User: The target is the NIF system FeS cluster assembly NifU N-terminal domain-containing protein from Acetobacteraceae.

Target sequence: MTQGDLYRRLVVERARAPMFGGQVADAQAQGEGTNPLCGDRVRLTASMTPEGRIAAVRHETRGCAICAASADLMAEHVTGHDAAQVAELGTVFETMLKTGEPAEGAGDLAVFAPLHQHRSRIRCATLPWTALTAMLNDLKDR

Starting minibinder: SIDEELERMARELEEEIVREPNRDFDRRYKELEEIHEAAIRRGPELSVRVGRLRHRAFDAWLEAQ

Modelled complex:
């Protein structure tokens, strides 16, 4: 199977010109994920609503195009949600990467479903979710 | 040294893939993945350097689709 099934244009565009890049000013939460095998890094900062939903989240990502696009699309899809909804979306995302089946509720994250055929790139796509889990765990422990 | 040879092999493959991304990509990229696996066993610094070459090769192929 060719890689023509990837939504490569969206991935390239979001990696090059992220909509959610940078830092949240006076952030209430932060997290980091690293991949020691290749040196990819995702740093997240976020603000929270009083109800415990993500009000804003931004990422600073050093890595491949897949990692950067995944971080940006993740930020878009988790904004407005609480920790339980974020965890559910993360599970949907990981399942999609294992099966290759686009999942309902994944939105534009479904562009990553073809990565199930490129196991070495799956960690690039999941690294931002590692950083997000670290952020939410740190917030909970405060 | 073994590390220098692994890095040279990876760089040559990365350069070939960047120059002609659609030429025999599956075989070349699989070979680059194998070199990265060997680099991982050598240590973290070489692993990161080869891993970045592998990423650049994949990104070049992705852009060419």

Reply: Every structure and every effect on binding discussed here is a computer prediction, not a measurement.

User: What does the binder mutation p.Val48Ala do as a first step?

Reply: It underperforms the starting design in silico and is dropped. Val48, on binder helix 3, rests against target loop residue Cys38 and neighboring Gly39. With alanine, no reliable complex is predicted, which suggests that valine's extra nonpolar bulk helps seat the helix.

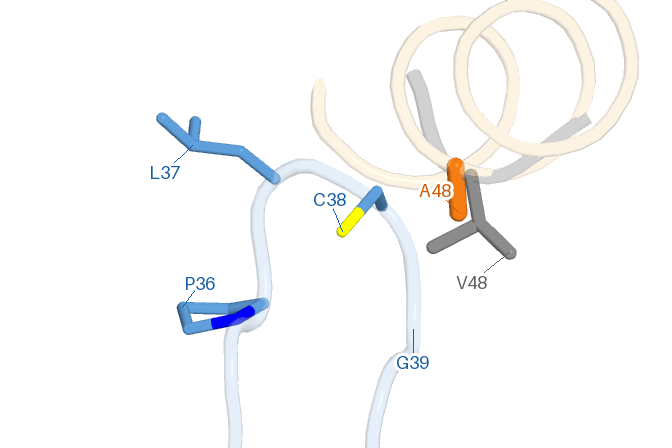
The p.Val48Ala site, with the old side chain in gray, the new one in orange, and target Pro36, Leu37, Cys38 and Gly39 in blue. In every panel, a dashed line is a polar contact in that particular model; the discussion ignores those that don't recur across predictions.

User: What about p.Arg52Glu, a turn further along?

Reply: It is predicted to be tolerated, with essentially no change, so the starting sequence remains the working design. Binder Arg52 lies near the similarly charged target Arg62. Glutamate removes that pairing and only grazes target Cys38, while binder His55 gains packing against target Asp40. The apparent repulsion probably costs little.

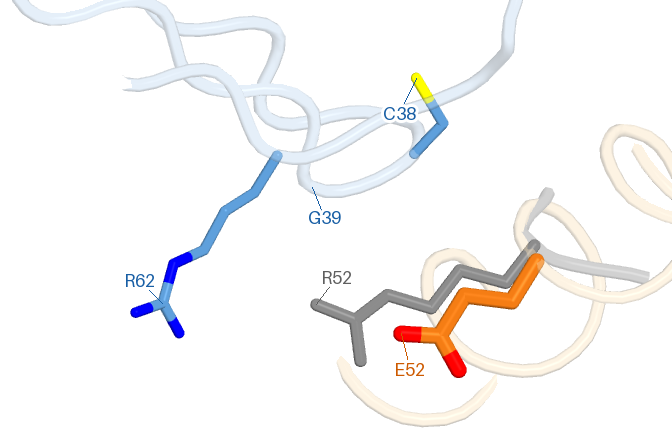
The p.Arg52Glu mutation beside target Cys38, Gly39 and Arg62.

User: And p.His36Trp + p.His55Glu?

Reply: The pair is about neutral by the score and is not adopted. On binder helix 2, Trp36 packs against target Leu37, whose backbone the histidine hydrogen-bonds. On helix 3, Glu55 keeps contact with target Cys64 but gives up Cys38, and trades a hydrogen bond to target Asp40 for a close approach of negative charges. A gain might be offsetting a loss, but neither mutation is tested alone.

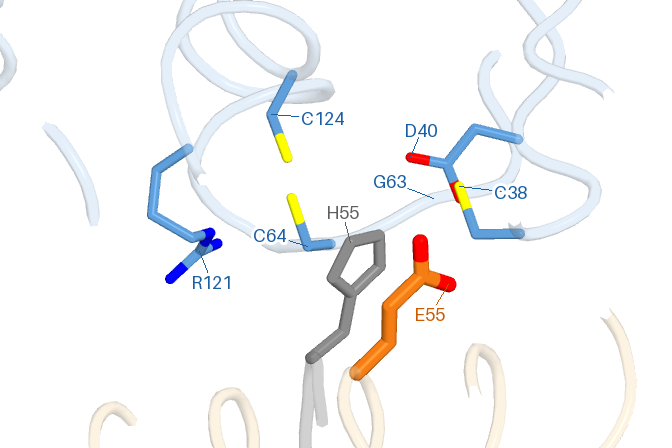
The p.His55Glu mutation among target Cys38, Asp40, Cys64 and Arg121.

User: How does p.Asp26Glu + p.Gln65Ala fare?

Reply: It is predicted to strengthen binding greatly, and becomes the working design. Asp26, on binder helix 2, has no stable partner, whereas glutamate, one methylene longer, hydrogen-bonds and packs with target His118. The binder's terminal residue 65 lies against target Arg8 either way. Hydrogen bonds also appear from binder Asn22 to target Arg8 and from binder Tyr29 to target Ser120. The added reach is a plausible explanation, although the result belongs to both mutations.

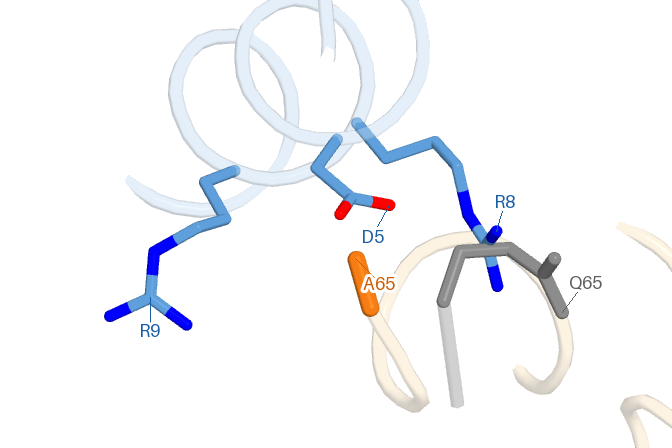
The p.Gln65Ala mutation near target Asp5, Arg8 and Arg9.

User: What happens with p.Asn22Trp + p.His36Ile?

Reply: This step is computed to be highly unfavorable and is discarded. In the working design, binder loop residue Asn22 hydrogen-bonds to target Arg8, and binder His36 to the backbone of target Leu37. Isoleucine's side chain cannot form such a bond, and tryptophan is far bulkier than asparagine. The mutant cannot be placed with confidence, so the cause remains uncertain.

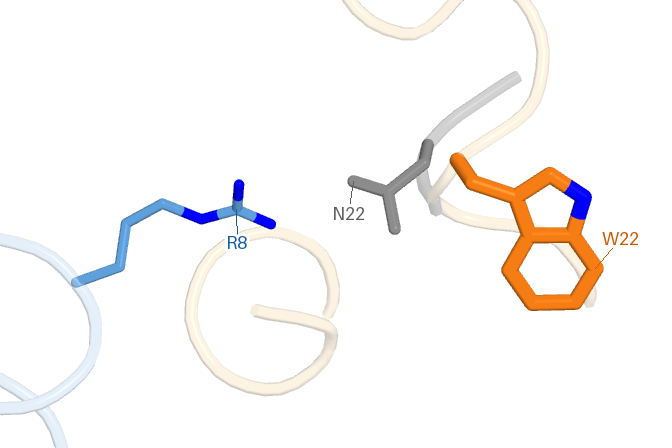
The p.Asn22Trp mutation with target Arg8.

User: What does p.Phe58Asp do on helix 3?

Reply: It outperforms the working design in silico and is carried forward. The phenyl ring lies against target Ile66, His118 and Arg121; aspartate exchanges that packing for a salt bridge to Arg121, which loses its bridge to binder Asp59. Binder Tyr29 and Lys30 now contact target His118, and binder Glu37 pairs with target Arg123. This partly basic patch seems to welcome a polar partner.

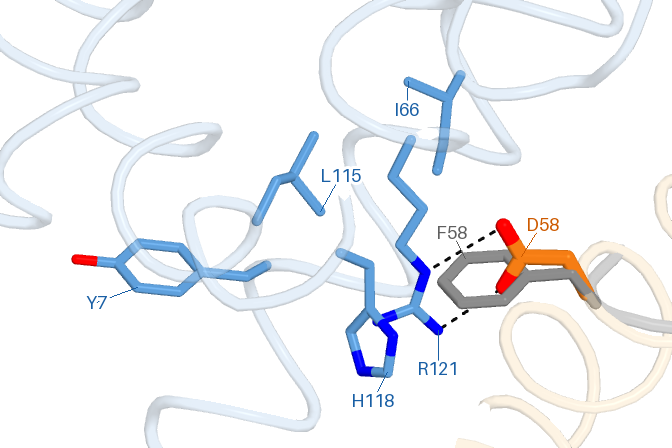
The p.Phe58Asp mutation facing target Tyr7, Ile66, Leu115, His118 and Arg121.

User: How about p.Asn22Leu + p.Phe25Ile?

Reply: That variant is far inferior by the score, and the working design stands. Leucine lacks the amide that binder Asn22 offers target Arg8, and isoleucine removes the helix 2 ring that leans on target Arg121. No dependable binding arrangement emerges, and either loss could be responsible.

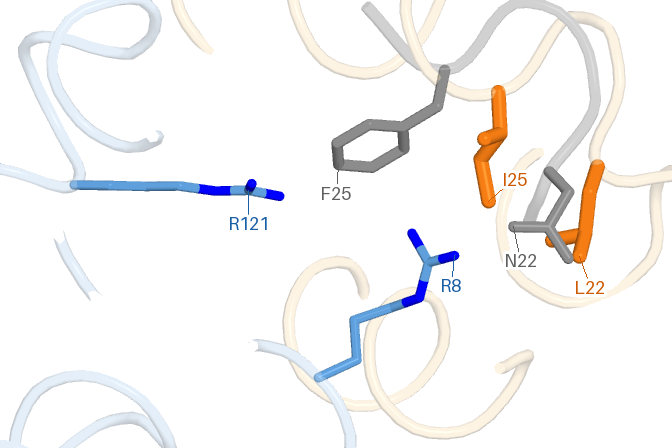
The p.Asn22Leu + p.Phe25Ile mutations with target Arg8 and Arg121.

User: And p.Lys30Ala + p.Ala64Lys?

Reply: The combination is predicted to be very damaging and is not kept. Shortening Lys30 on binder helix 2 removes its packing against target His118. Ala64, at the end of binder helix 3, brushes target Arg8, while lysine there finds no lasting contact. Lost packing and a positive charge near an arginine may both contribute.

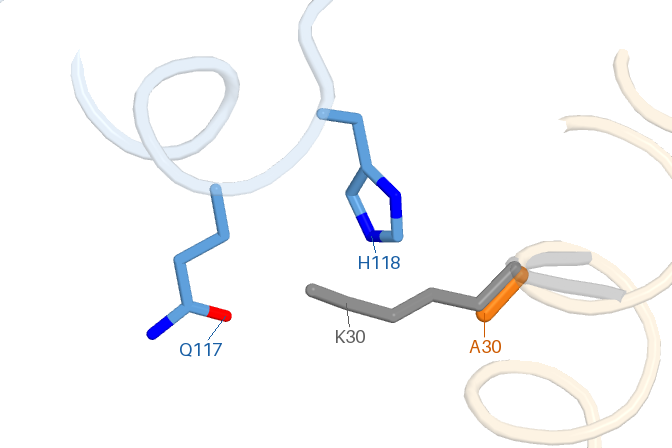
The p.Lys30Ala mutation beside target Gln117 and His118.

User: What comes of p.Arg54Val + p.Ala65Gln?

Reply: It is predicted to weaken binding, so neither mutation stays. Arg54 on binder helix 3 hydrogen-bonds and packs with target Ser120, which valine hardly reaches. Binder Ala65 contacts target Asp5 and Arg8 in the working design, but glutamine retains only Arg8. Binder Asn22 and Trp61 also lose hydrogen bonds to target Arg8, as does binder Tyr29 to target Ser120, so the cost may be spread across the interface.

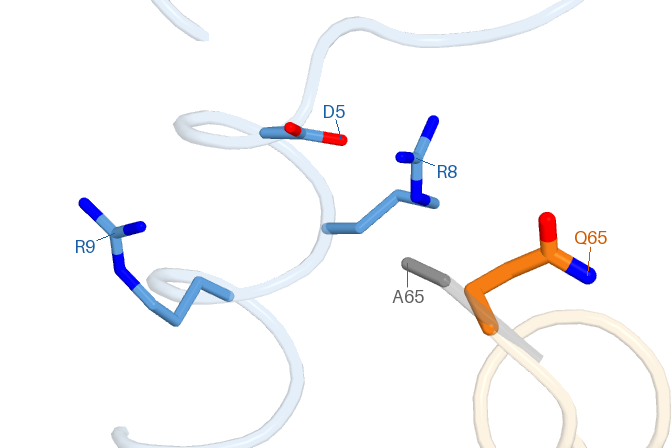
The p.Ala65Gln mutation near target Asp5, Arg8 and Arg9.

User: What about p.Tyr29Met + p.Trp61Glu + p.Leu62Lys?

Reply: It underperforms badly in silico and is set aside. Tyr29 on binder helix 2 touches target His118 and Arg121 and hydrogen-bonds to Ser120. On binder helix 3, Trp61 lies against target Arg8 and Arg121, and Leu62 against target Arg8, Val11 and Ile66. The mutant has no trustworthy docked structure. Removing two rings and putting charges at packing positions probably disrupts this surface, though the individual effects cannot be separated.

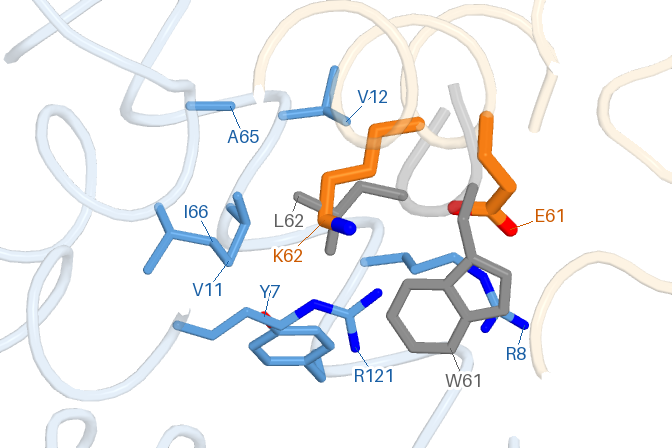
The p.Trp61Glu + p.Leu62Lys mutations with target Tyr7, Arg8, Val11, Ile66 and Arg121.

User: How does p.Arg54Ala + p.His55Asn + p.Asp58Tyr turn out?

Reply: The trio is computed to be favorable and enters the working design. Binder Ala54 gives up arginine's contacts with target Ser120. Binder Asn55 loses histidine's packing against target Cys38 but keeps Cys64, and hydrogen-bonds to both Asp40 and Arg121, as suits an amide that can donate and accept. Binder Tyr58 replaces the salt bridge with packing against target Ile66, His118 and Arg121, plus hydrogen bonds to Tyr7 and His118. Tyrosine may combine phenylalanine's packing with useful polarity, but no single mutation can take the credit.

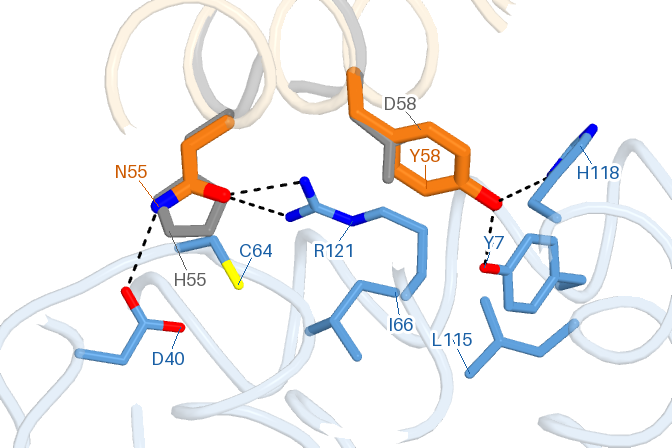
The p.His55Asn + p.Asp58Tyr mutations among target Tyr7, Asp40, Cys64, Ile66, His118 and Arg121.

User: What does p.Tyr58Trp do?

Reply: It is predicted to weaken binding sharply, so tyrosine stays. Tryptophan keeps the same packing partners and adds target Leu115, but loses the hydrogen bonds to target Tyr7 and His118. Binder Glu26 and Trp61 also stop packing against that histidine. Together with aspartate's advantage over phenylalanine, this suggests that well-placed polar contacts matter more here than ring area.

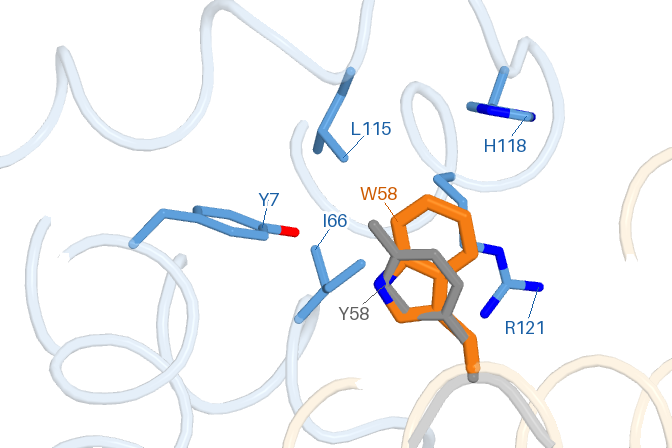
The p.Tyr58Trp mutation facing target Tyr7, Ile66, Leu115, His118 and Arg121.

User: And p.Gly51Arg + p.Ala64Glu?

Reply: By the score it is greatly inferior, and it is dropped. Gly51 on binder helix 3 sits just within reach of target Leu37 and Cys38. Arginine there contacts target Cys38 and bonds to the Ser120 backbone, but brings its charge close to target Arg121. Meanwhile, binder His36 lets go of target Leu37, and binder Val48 of target Cys38, perhaps through crowding. Binder Glu64, like alanine, only skims target Arg8.

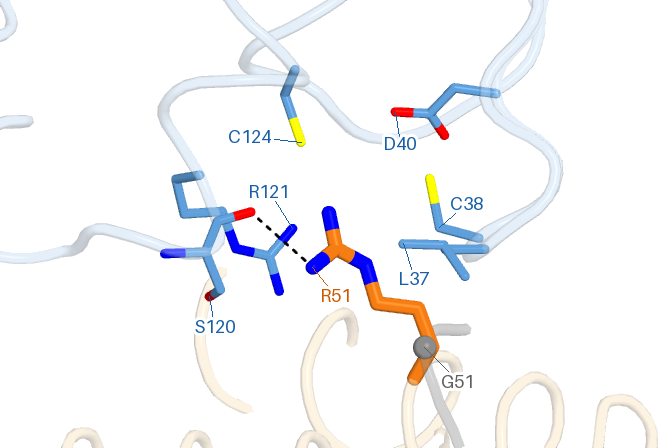
The p.Gly51Arg mutation among target Leu37, Cys38, Ser120 and Arg121.

User: What is the effect of p.Phe25Glu + p.Ala65Asp?

Reply: It is computed to be strongly unfavorable, leaving the working design unchanged. Binder Phe25 now lightly touches target His118, and binder Ala65 rests on target Arg8; neither acidic replacement holds a steady contact. The bond from binder Asn22 to target Arg8 disappears too, along with binder Glu26's packing against target His118. Placing a negative charge near arginines does not appear to be enough.

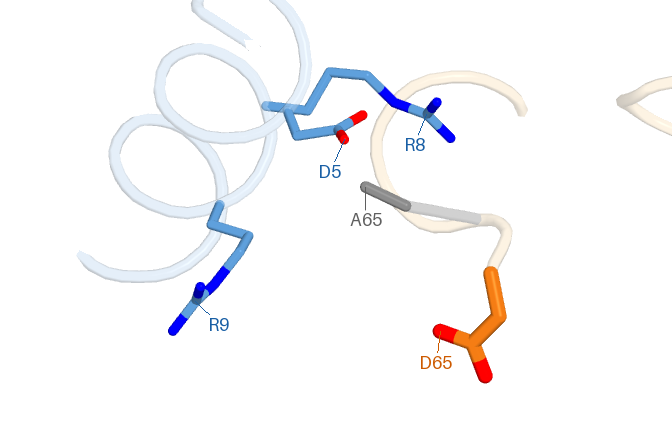
The p.Ala65Asp mutation near target Asp5, Arg8 and Arg9.

User: How about p.Asn55Ser + p.Leu62Glu?

Reply: This step is predicted to be severely damaging and is rejected. Serine may be too short to link target Asp40 and Arg121 as binder Asn55 does. Glutamate puts a charge where binder Leu62 nestles against target Tyr7, Arg8 and Ile66. Both explanations are tentative, because the mutant yields no convincing complex.

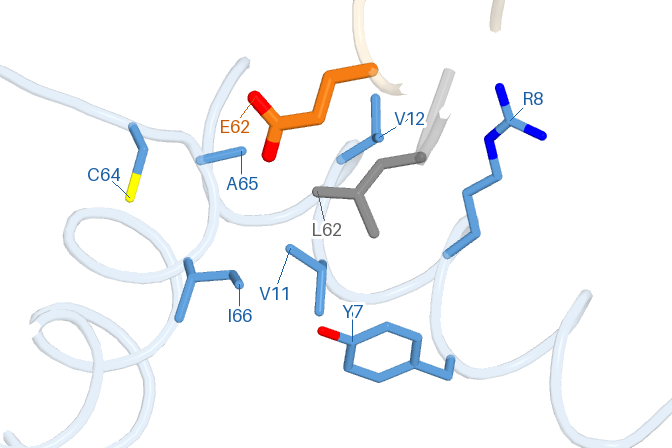
The p.Leu62Glu mutation with target Tyr7, Arg8, Val11, Val12 and Ile66.

User: What does p.Arg42Gln + p.Leu46Ala do?

Reply: It is predicted to be advantageous and becomes the working design. Neither binder position, 42 on helix 2 or 46 on helix 3, has a persistent target contact before or after. Elsewhere, binder Glu33 loses a hydrogen bond to the backbone of target Ser120. The contacts do not explain the improvement.

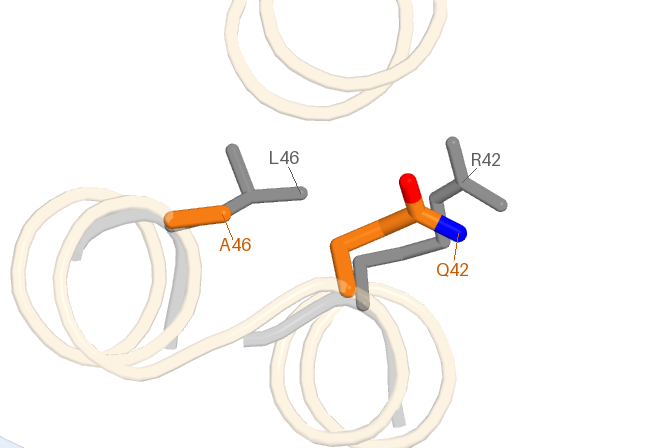
The p.Arg42Gln + p.Leu46Ala mutations, with no target residue close enough to draw.

User: Which design is best overall?

Reply: The current working design, which far outperforms the start in silico and has a confidently predicted interface. It carries p.Asp26Glu + p.Arg42Gln + p.Leu46Ala + p.Arg54Ala + p.His55Asn + p.Phe58Tyr + p.Gln65Ala.

Its sequence is: SIDEELERMARELEEEIVREPNRDFERRYKELEEIHEAAIRQGPEASVRVGRLANRAYDAWLEAA

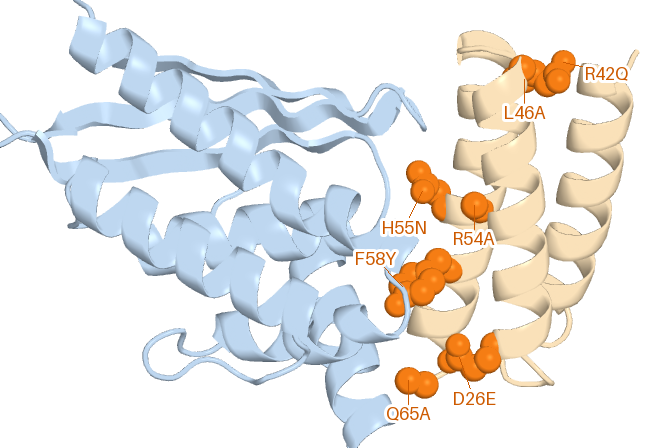
The whole final complex, with the target in pale blue, the binder in pale orange and side chains that differ from the start as orange spheres.

User: What does this target want from a binder?

Reply: The predictions favor packing combined with well-placed hydrogen bonds. At the center, that means tyrosine at binder position 58, covering target Ile66 and Arg121 while bonding to Tyr7 and His118, and an amide at binder position 55 linking target Asp40 and Arg121. From helix 2, glutamate at 26 reaches target His118, while binder Tyr29 and Glu33 bond to target Arg121 and Ser120, respectively.

On one flank, target Leu37 and Cys38 are met by the binder's nonpolar Ile40 and Val48 and its hydrogen-bonding His36 and Ser47, with little Gly51 leaving room. On the other, target Arg8 is surrounded by the binder's polar Asn22, hydrophobic Trp61 and Leu62, and small Ala65.

The clearest things to avoid, each tested alone, are alanine at binder position 48 and tryptophan at 58. The predictions also disfavor variants with hydrophobic replacements at 22, arginine at 51, or new charges at 61, 62, 64 and 65, though those lessons come from combined mutations and are less certain for any one position.